A tryptophan on a β-strand, beside a helical surface dotted with aspartates and glutamines, marked the binding site on the target, a virulence factor domain-containing protein. The binder was a nanobody. All structures and outcomes described here were predicted by computation, and binding was never measured.

Target sequence: MINIKIMYWKEIPVQILVEDSCIKRSVELDQRFQQAVDSIAMFDGSMGTDAYLDGWQWIESKSNMTLEIAIDKLTKYYNEGVPDNFVSNIRDQIKNGSRNESPGSIEKWINHDKPI

Starting nanobody sequence: QVQLQESGGGLVQPGGSLRLSCAASGSIFYFIAMGWYRQTPGNQRELVATITFAGTTYYADSLKGRFTISRENAENTVYLQMNSLKPEDTAIYYCKYAPVTDDVPLSRYWGQGTQVTVSS

Modelled complex:
């Protein structure tokens, strides 16, 4: 049994932490996710306010996968699965009032099953 | 638990410079996004500068050109270089890390603050 933590800024995933009784391993997702956070925070007015800093959270879950398998599957799920245009999609949602800021909301744009 | 320690404050004459630092210890931070804030007596804390995980910086409009935020990822430390200091910059300066882990209220991840006093 391993513990999995995914770091989000609002709906945008940026980092994966996996831990068991022995070791803890952290992996950053592709740079495009952090760049998306900066871009959206500028666009939605969060940058320079408490909303930017308050938008960060860990989402925890558990898994029976091994630590190495969990890291491999989760990084591929986000890095390869999130469409290249997801930042434009979020901006469109902001403009039309349909944005869901909750962690997990952009995963509907990934056409693979989540490994956890 | 996360502990934040600000340092580098002190007394300086108008036009002088100070470099503040904020070091995080205790809990493991898996990314570094920080803000520097300042507070004068009787007022709320105001944002001074933010540095994002990707390294993008933001400054309050009244401070542009005089202050520089930077970070040293290997040491989980963020710096605020303050130049051309004015008496109105006199305040207690606090740092705030994001994210806040576990069930600790966000306000508990403020440091104790470091006093900056600008006077002749």
């Amino acid at each position: 049994m391993i513990n999995i933590k995914i770091m989000y800024w609002k709906e945008i995933p940026v980092q994966i932490l996996v831990e068991d009784s022995c070791i803890k391993r952290s992996v950053e997702l592709d740079q495009r996710f952090q760049q998306a956070v900066d871009s959206i925070a500028m666009f939605d007015g969060s940058m320079g306010t408490d909303a930017y800093l308050d938008g960060w959270q860990w989402i925890e879950s558990k898994s029976n996968m091994t630590l190495e398998i969990a890291i491999d599957k989760l990084t591929k799920y986000y890095n390869e699965g999130v469409p290249d245009n997801f930042v434009s999609n979020i901006r469109d949602q902001i403009k039309n009032g349909s944005r869901n800021e909750s962690p997990g909301s952009i995963e509907k744009w990934i056409n693979h099953d989540k490994p956890i | 638990q996360v502990q934040l320690q600000e340092s580098g404050g002190g007394l300086v004459q108008p036009g002088g410079s100070l470099r503040l630092s904020c070091a995080a210890s205790g809990s493991i931070f898996y990314f570094i996004a920080m803000g520097w804030y300042r507070q004068t007596p009787g007022n709320q804390r105001e944002l001074v500068a933010t540095i994002t995980f990707a390294g993008t910086t933001y400054y309050a409009d009244s401070l542009k050109g005089r202050f520089t935020i930077s970070r040293e990822n290997a040491e989980n430390t963020v710096y605020l270089q303050m130049n051309s200091l004015k008496p109105e910059d006199t305040a207690i300066y606090y740092c705030k890390y994001a994210p806040v882990t576990d069930d600790v209220p966000l306000s508990r991840y403020w440091g104790q603050g470091t006093q900056v006093t600008v006077s002749s």

Residues were numbered sequentially along each chain, without an antibody numbering scheme. In the starting model, the binder's CDR2 lay against target Gln34, Asp38 and Met47, CDR1 met target Gln15, and CDR3 reached target Asp54, Trp56 and Trp58. A script chose the mutations, and each variant was built on the running best and compared with it.

## Variant 1: position 54

With leucine in place of Ala54 in CDR2, the modelled interface improved greatly. Alanine had only grazed target Asp38, whereas leucine rested against target Gln34 and Gln35. The longer nonpolar side chain probably covered the methylene groups of these helical glutamines, which offer a packing surface despite their polar tips. The mutation was carried forward.

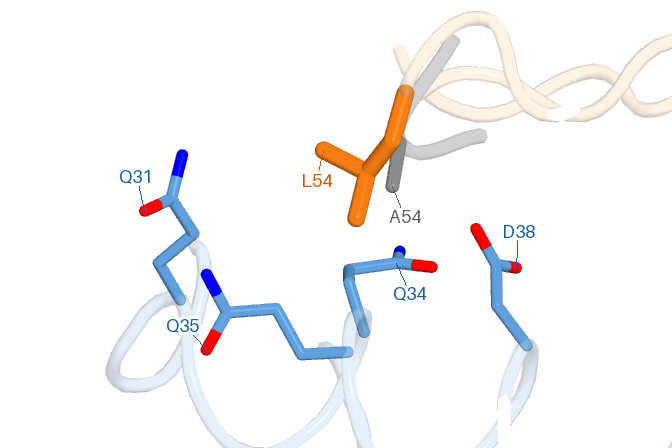
Leucine (orange) in place of binder Ala54 (gray), with target Gln31, Gln34, Gln35 and Asp38 in blue. Here and below, any dashes link polar atoms that lie close in one sampled model; a bond that most other predictions lack is treated as absent in the text.

## Variant 2: positions 34 and 104

A variant with alanine in place of Met34 in CDR1 and aspartate in place of Val104 in CDR3 came out ahead in the prediction. Position 34 brushed target Leu53 both before and after, and neither residue at 104 held a lasting contact. The contacts did not explain the gain, and neither mutation could be credited alone. Both were kept.

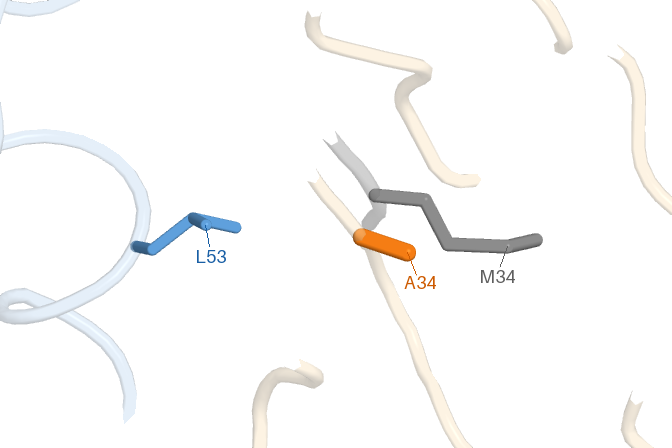
Alanine in place of binder Met34, with target Leu53.

## Variant 3: position 33

Glycine in place of Ala33 in CDR1 outperformed the running best in silico. Alanine had pressed against target Tyr52, while glycine only skimmed Tyr52 and Leu53; binder Pro99 also lost its contact with target Met7. A gain despite less contact suggested that removing the methyl group relieved crowding or freed the backbone to settle differently. This variant became the running best.

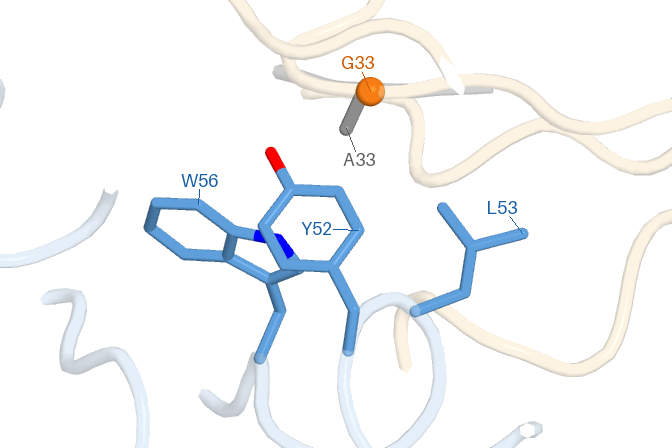
Glycine in place of binder Ala33, with target Tyr52, Leu53 and Trp56.

## Variant 4: position 54

With isoleucine in place of Leu54, the modelled interface deteriorated sharply. Leucine by now lay against target Gln34, Gln35 and Asp38, and isoleucine met the same residues, so the contacts left the loss unexplained. Branching next to the backbone may have suited the CDR2 turn poorly. Leucine was retained.

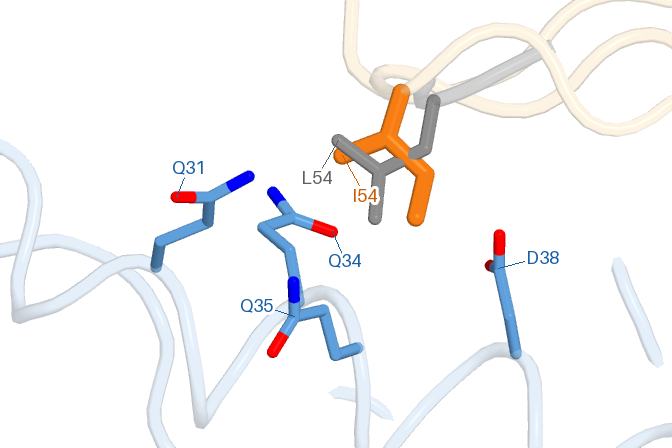
Isoleucine in place of binder Leu54, with target Gln31, Gln34, Gln35 and Asp38.

## Variant 5: positions 30 and 53

Lysine in place of Tyr30 in CDR1, together with serine in place of Phe53 in CDR2, came out behind in the prediction. Position 30 exchanged a hydrogen bond to target Gln15 for a salt bridge with target Glu28. Serine scarcely reached target Gln34, on which the phenylalanine had rested. Lost aromatic packing was a plausible cause, although this variant did not separate the mutations. Neither was kept.

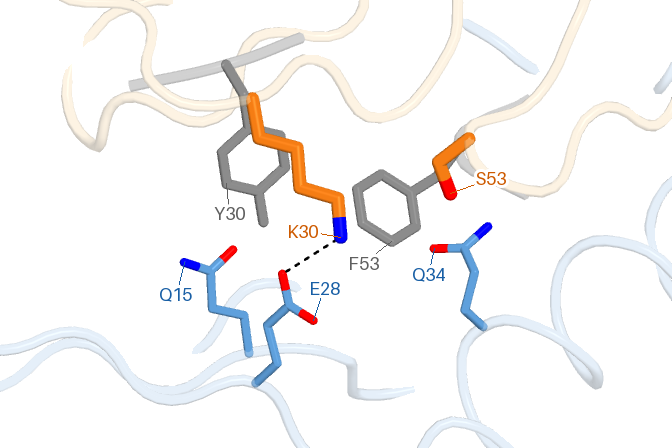
Lysine in place of binder Tyr30 and serine in place of Phe53, with target Gln15, Glu28 and Gln34.

## Variant 6: position 104

Phenylalanine in place of Asp104 in CDR3 left the modelled interface essentially unchanged. Neither side chain engaged the target consistently, which probably explained why an acid and an aromatic ring served equally well. Aspartate stayed.

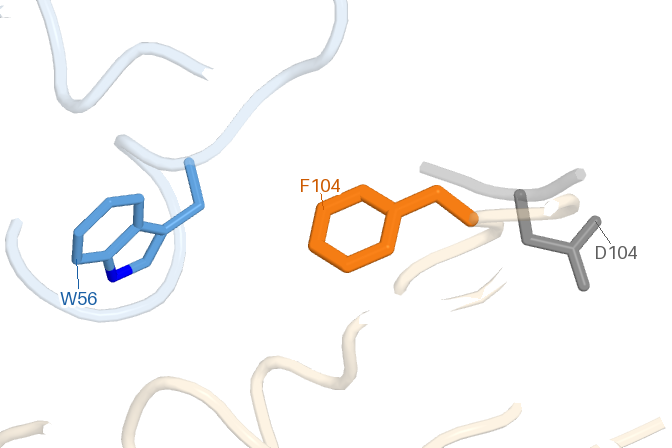
Phenylalanine in place of binder Asp104, with target Trp56.

## Variant 7: position 96

The variant with tyrosine in place of Lys96, at the base of CDR3, underperformed markedly in silico. Tyrosine preserved the packing against target Leu53 but, being uncharged, lost the salt bridge with target Asp54. The hydrogen bond from binder Tyr37 to target Asp50 also disappeared, as did the contacts of binder Leu47 with target Thr49 and binder Thr50 with target Tyr52.

Meanwhile, binder Tyr30 gained contacts with target Glu28 and Gln34, and binder Leu54 with target Gln31. This pattern suggested that the nanobody had shifted once its charged anchor was gone. The mutation was discarded.

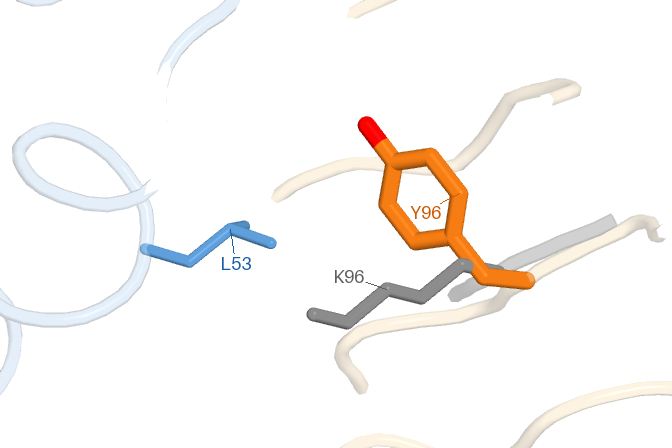
Tyrosine in place of binder Lys96, with target Leu53 and the earlier binder superposed on the new pose.

## Variant 8: positions 30 and 102

Combining lysine in place of Tyr30 with threonine in place of Asp102 in CDR3 gave a prediction about level with the running best. Lysine again traded the hydrogen bond to target Gln15 for a salt bridge with Glu28. Binder Asp102 had formed a backbone hydrogen bond to target Lys5 and a salt bridge with target Lys24, but sat near the like-charged target Glu19. Threonine made only glancing contact with target Lys5 and Trp58.

Unless the two mutations offset each other, lysine was tolerated at position 30, pointing tentatively to serine as the liability in variant 5. Neither mutation was adopted.

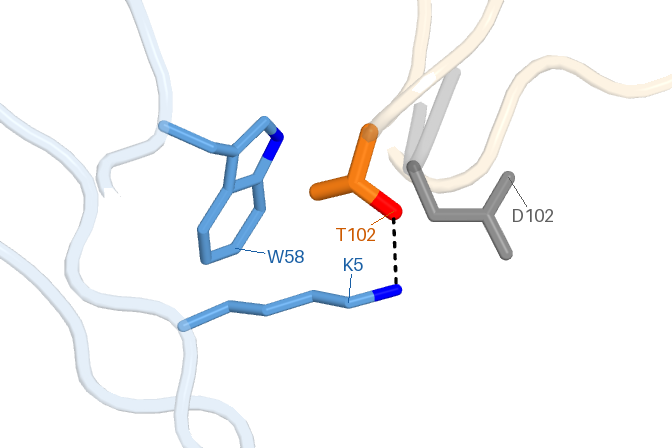
Threonine in place of binder Asp102, with target Lys5 and Trp58 and the earlier binder superposed on the new pose.

## Variant 9: positions 53 and 54

With serine in place of Phe53 and arginine in place of Leu54, the design came out far behind in the prediction. Serine replaced packing against target Gln34 with a hydrogen bond, arginine met the same target residues as leucine, and binder Tyr30 gained a contact with target Met7. The helix may have favored nonpolar cover over polar partners, but the loss could not be assigned to either mutation. Both were dropped.

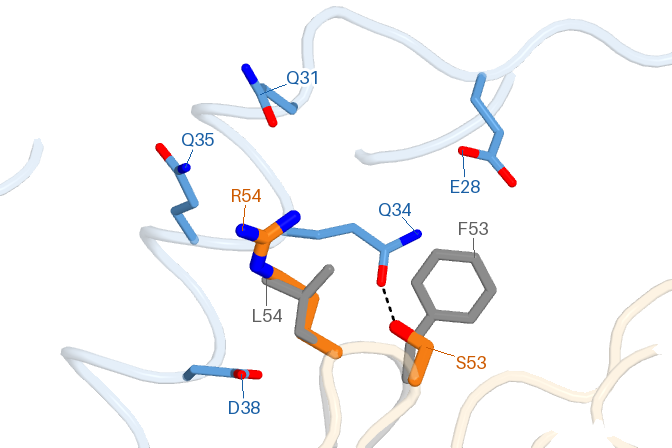
Serine in place of binder Phe53 and arginine in place of Leu54, with target Glu28, Gln31, Gln34, Gln35 and Asp38.

## Variant 10: position 102

Glutamine in place of Asp102 made no appreciable difference in silico. It lay against target Lys24 without the former salt bridge, and the backbone hydrogen bond to target Lys5 was lost. Removing the charge also ended the likely repulsion from target Glu19, so costs and benefits may have cancelled. The running best kept aspartate.

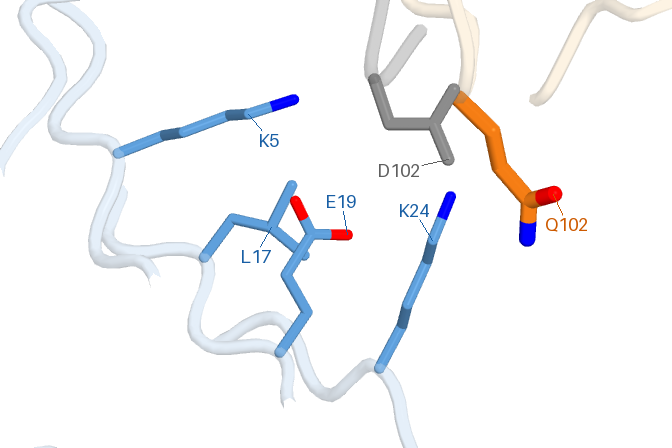
Glutamine in place of binder Asp102, with target Lys5, Leu17, Glu19 and Lys24.

## Variant 11: position 30

With glycine in place of Tyr30, the modelled interface deteriorated. The hydrogen bond to target Gln15 vanished and no stable contact replaced it. Since lysine had found an alternative partner, the position appeared to benefit from a side chain long and polar enough to engage the target's strands. Tyrosine remained.

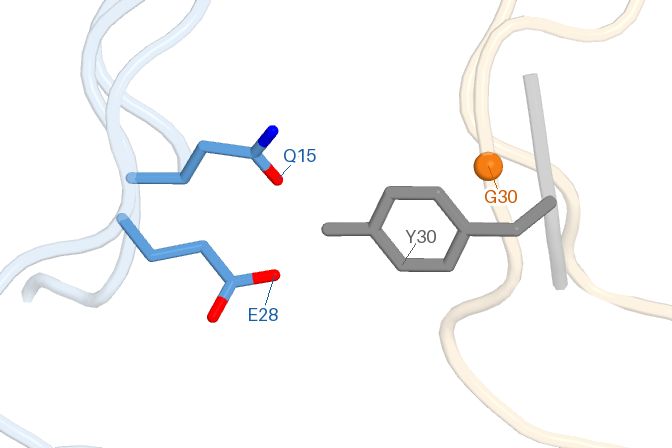
Glycine in place of binder Tyr30, with target Gln15 and Glu28.

## Variant 12: position 54

Alanine in place of Leu54, a return to the starting residue, underperformed by a wide margin in silico. Packing against target Gln34, Gln35 and Asp38 dwindled to faint contact with Gln34 and Asp38. This mirrored variant 1 and supported the inference that a methyl group was too short to cover the helix. The reversion was rejected.

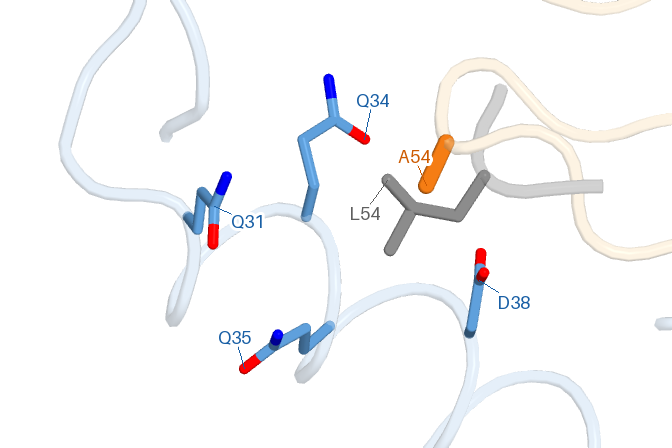
Alanine in place of binder Leu54, with target Gln31, Gln34, Gln35 and Asp38.

## Variant 13: position 33

Asparagine in place of Gly33 came out far behind in the prediction. Glycine had lightly touched target Tyr52 and Leu53, but the variant could not be placed reliably on the target, so no new contacts could be read. The order of glycine, then alanine, then asparagine was consistent with very limited room here. Glycine was retained.

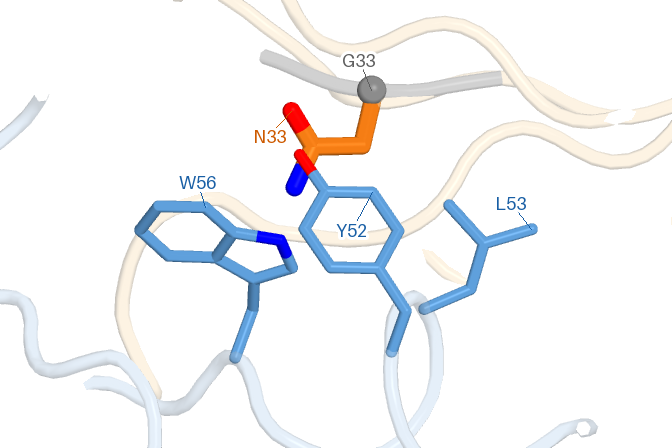
Asparagine in place of binder Gly33, with target Tyr52, Leu53 and Trp56 and the variant superposed on the earlier design's pose.

## Variant 14: position 106

With tryptophan in place of Leu106 in CDR3, the design roughly matched the running best in silico. Leucine had rested on target Trp56 and Gln57. Tryptophan kept those contacts, reached target Met7 and Trp58, and formed a hydrogen bond to the backbone of target Trp56. Why the wider footprint brought no gain was unclear, and the mutation was not carried forward.

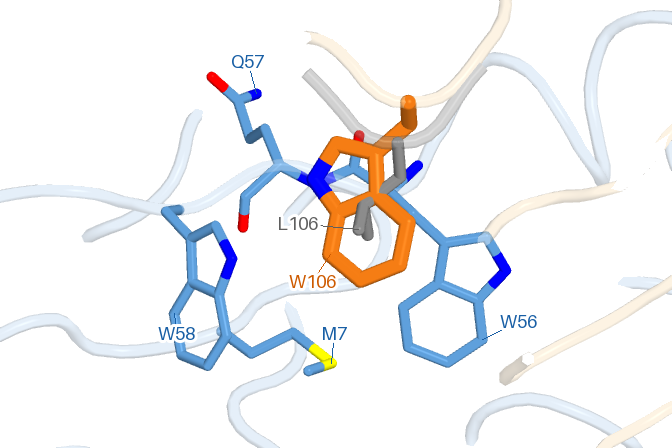
Tryptophan in place of binder Leu106, with target Met7, Trp56, Gln57 and Trp58.

## Variant 15: position 96

Leucine in place of Lys96 caused the modelled interface to deteriorate severely. The salt bridge with target Asp54 was lost, and contact with target Leu53 became marginal. Binder Tyr37, Leu47 and Thr50 lost the same contacts as in variant 7, while binder Tyr30 gained contacts with target Met7, Glu28 and Gln34. Similar losses with an aromatic and an aliphatic replacement implicated the missing positive charge. Lysine stayed.

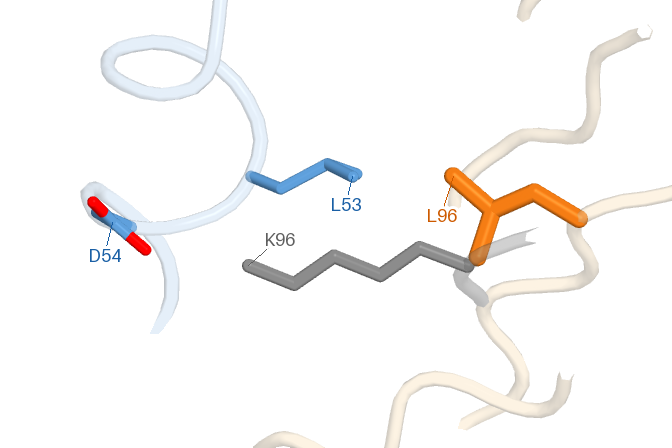
Leucine in place of binder Lys96, with target Leu53 and Asp54.

## Variant 16: position 106

Phenylalanine in place of Leu106 came out about even in the prediction. The ring kept contact with target Gln57 but not Trp56, and binder Ala98 gained a contact with target Leu53. The position thus seemed to accept various large hydrophobic side chains. Leucine was kept.

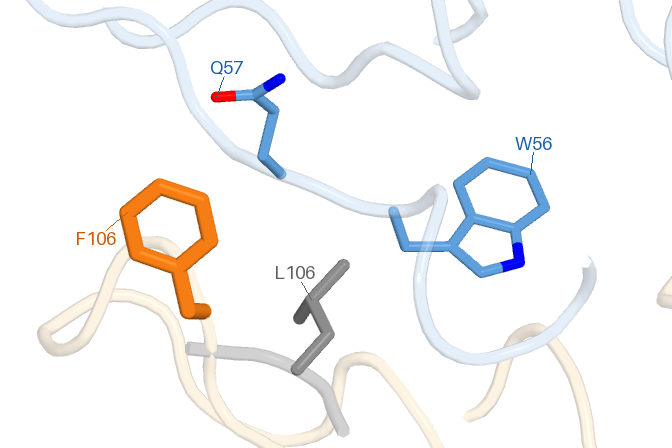
Phenylalanine in place of binder Leu106, with target Trp56 and Gln57 and the earlier binder superposed on the new pose.

## Final design and target preferences

The best design overall was variant 3, with glycine in place of Ala33, alanine in place of Met34, leucine in place of Ala54 and aspartate in place of Val104. It far outperformed the starting nanobody in silico, and its interface was predicted with confidence.

Final nanobody sequence: QVQLQESGGGLVQPGGSLRLSCAASGSIFYFIGAGWYRQTPGNQRELVATITFLGTTYYADSLKGRFTISRENAENTVYLQMNSLKPEDTAIYYCKYAPVTDDDPLSRYWGQGTQVTVSS

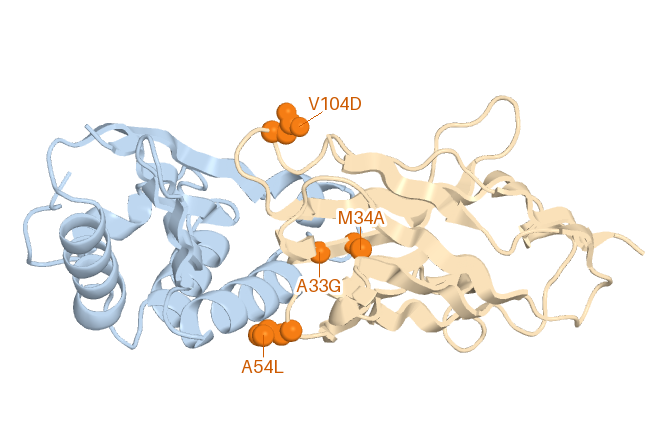
The final complex, with the target in pale blue, the binder in pale orange and side chains that differ from the start as orange spheres.

The predictions most strongly favored three binder residues: leucine at 54 against target Gln34, Gln35 and Asp38; lysine at 96, paired with target Asp54; and glycine at 33, facing target Tyr52 and Leu53. They also favored a long side chain with a polar tip at 30 and, less certainly, phenylalanine at 53. Hydrogen bonds from binder Thr52 and Thr56 to target Asp38, and from binder Tyr37 to target Asp50, appeared in both the starting and final models, although these positions were never varied.

Binder positions 102, 104 and 106 tolerated the substitutions tried, and extra contacts at 106 earned nothing. The predictions argued against a short, β-branched or possibly charged side chain at 54, an uncharged residue at 96, glycine at 30 and added bulk at 33.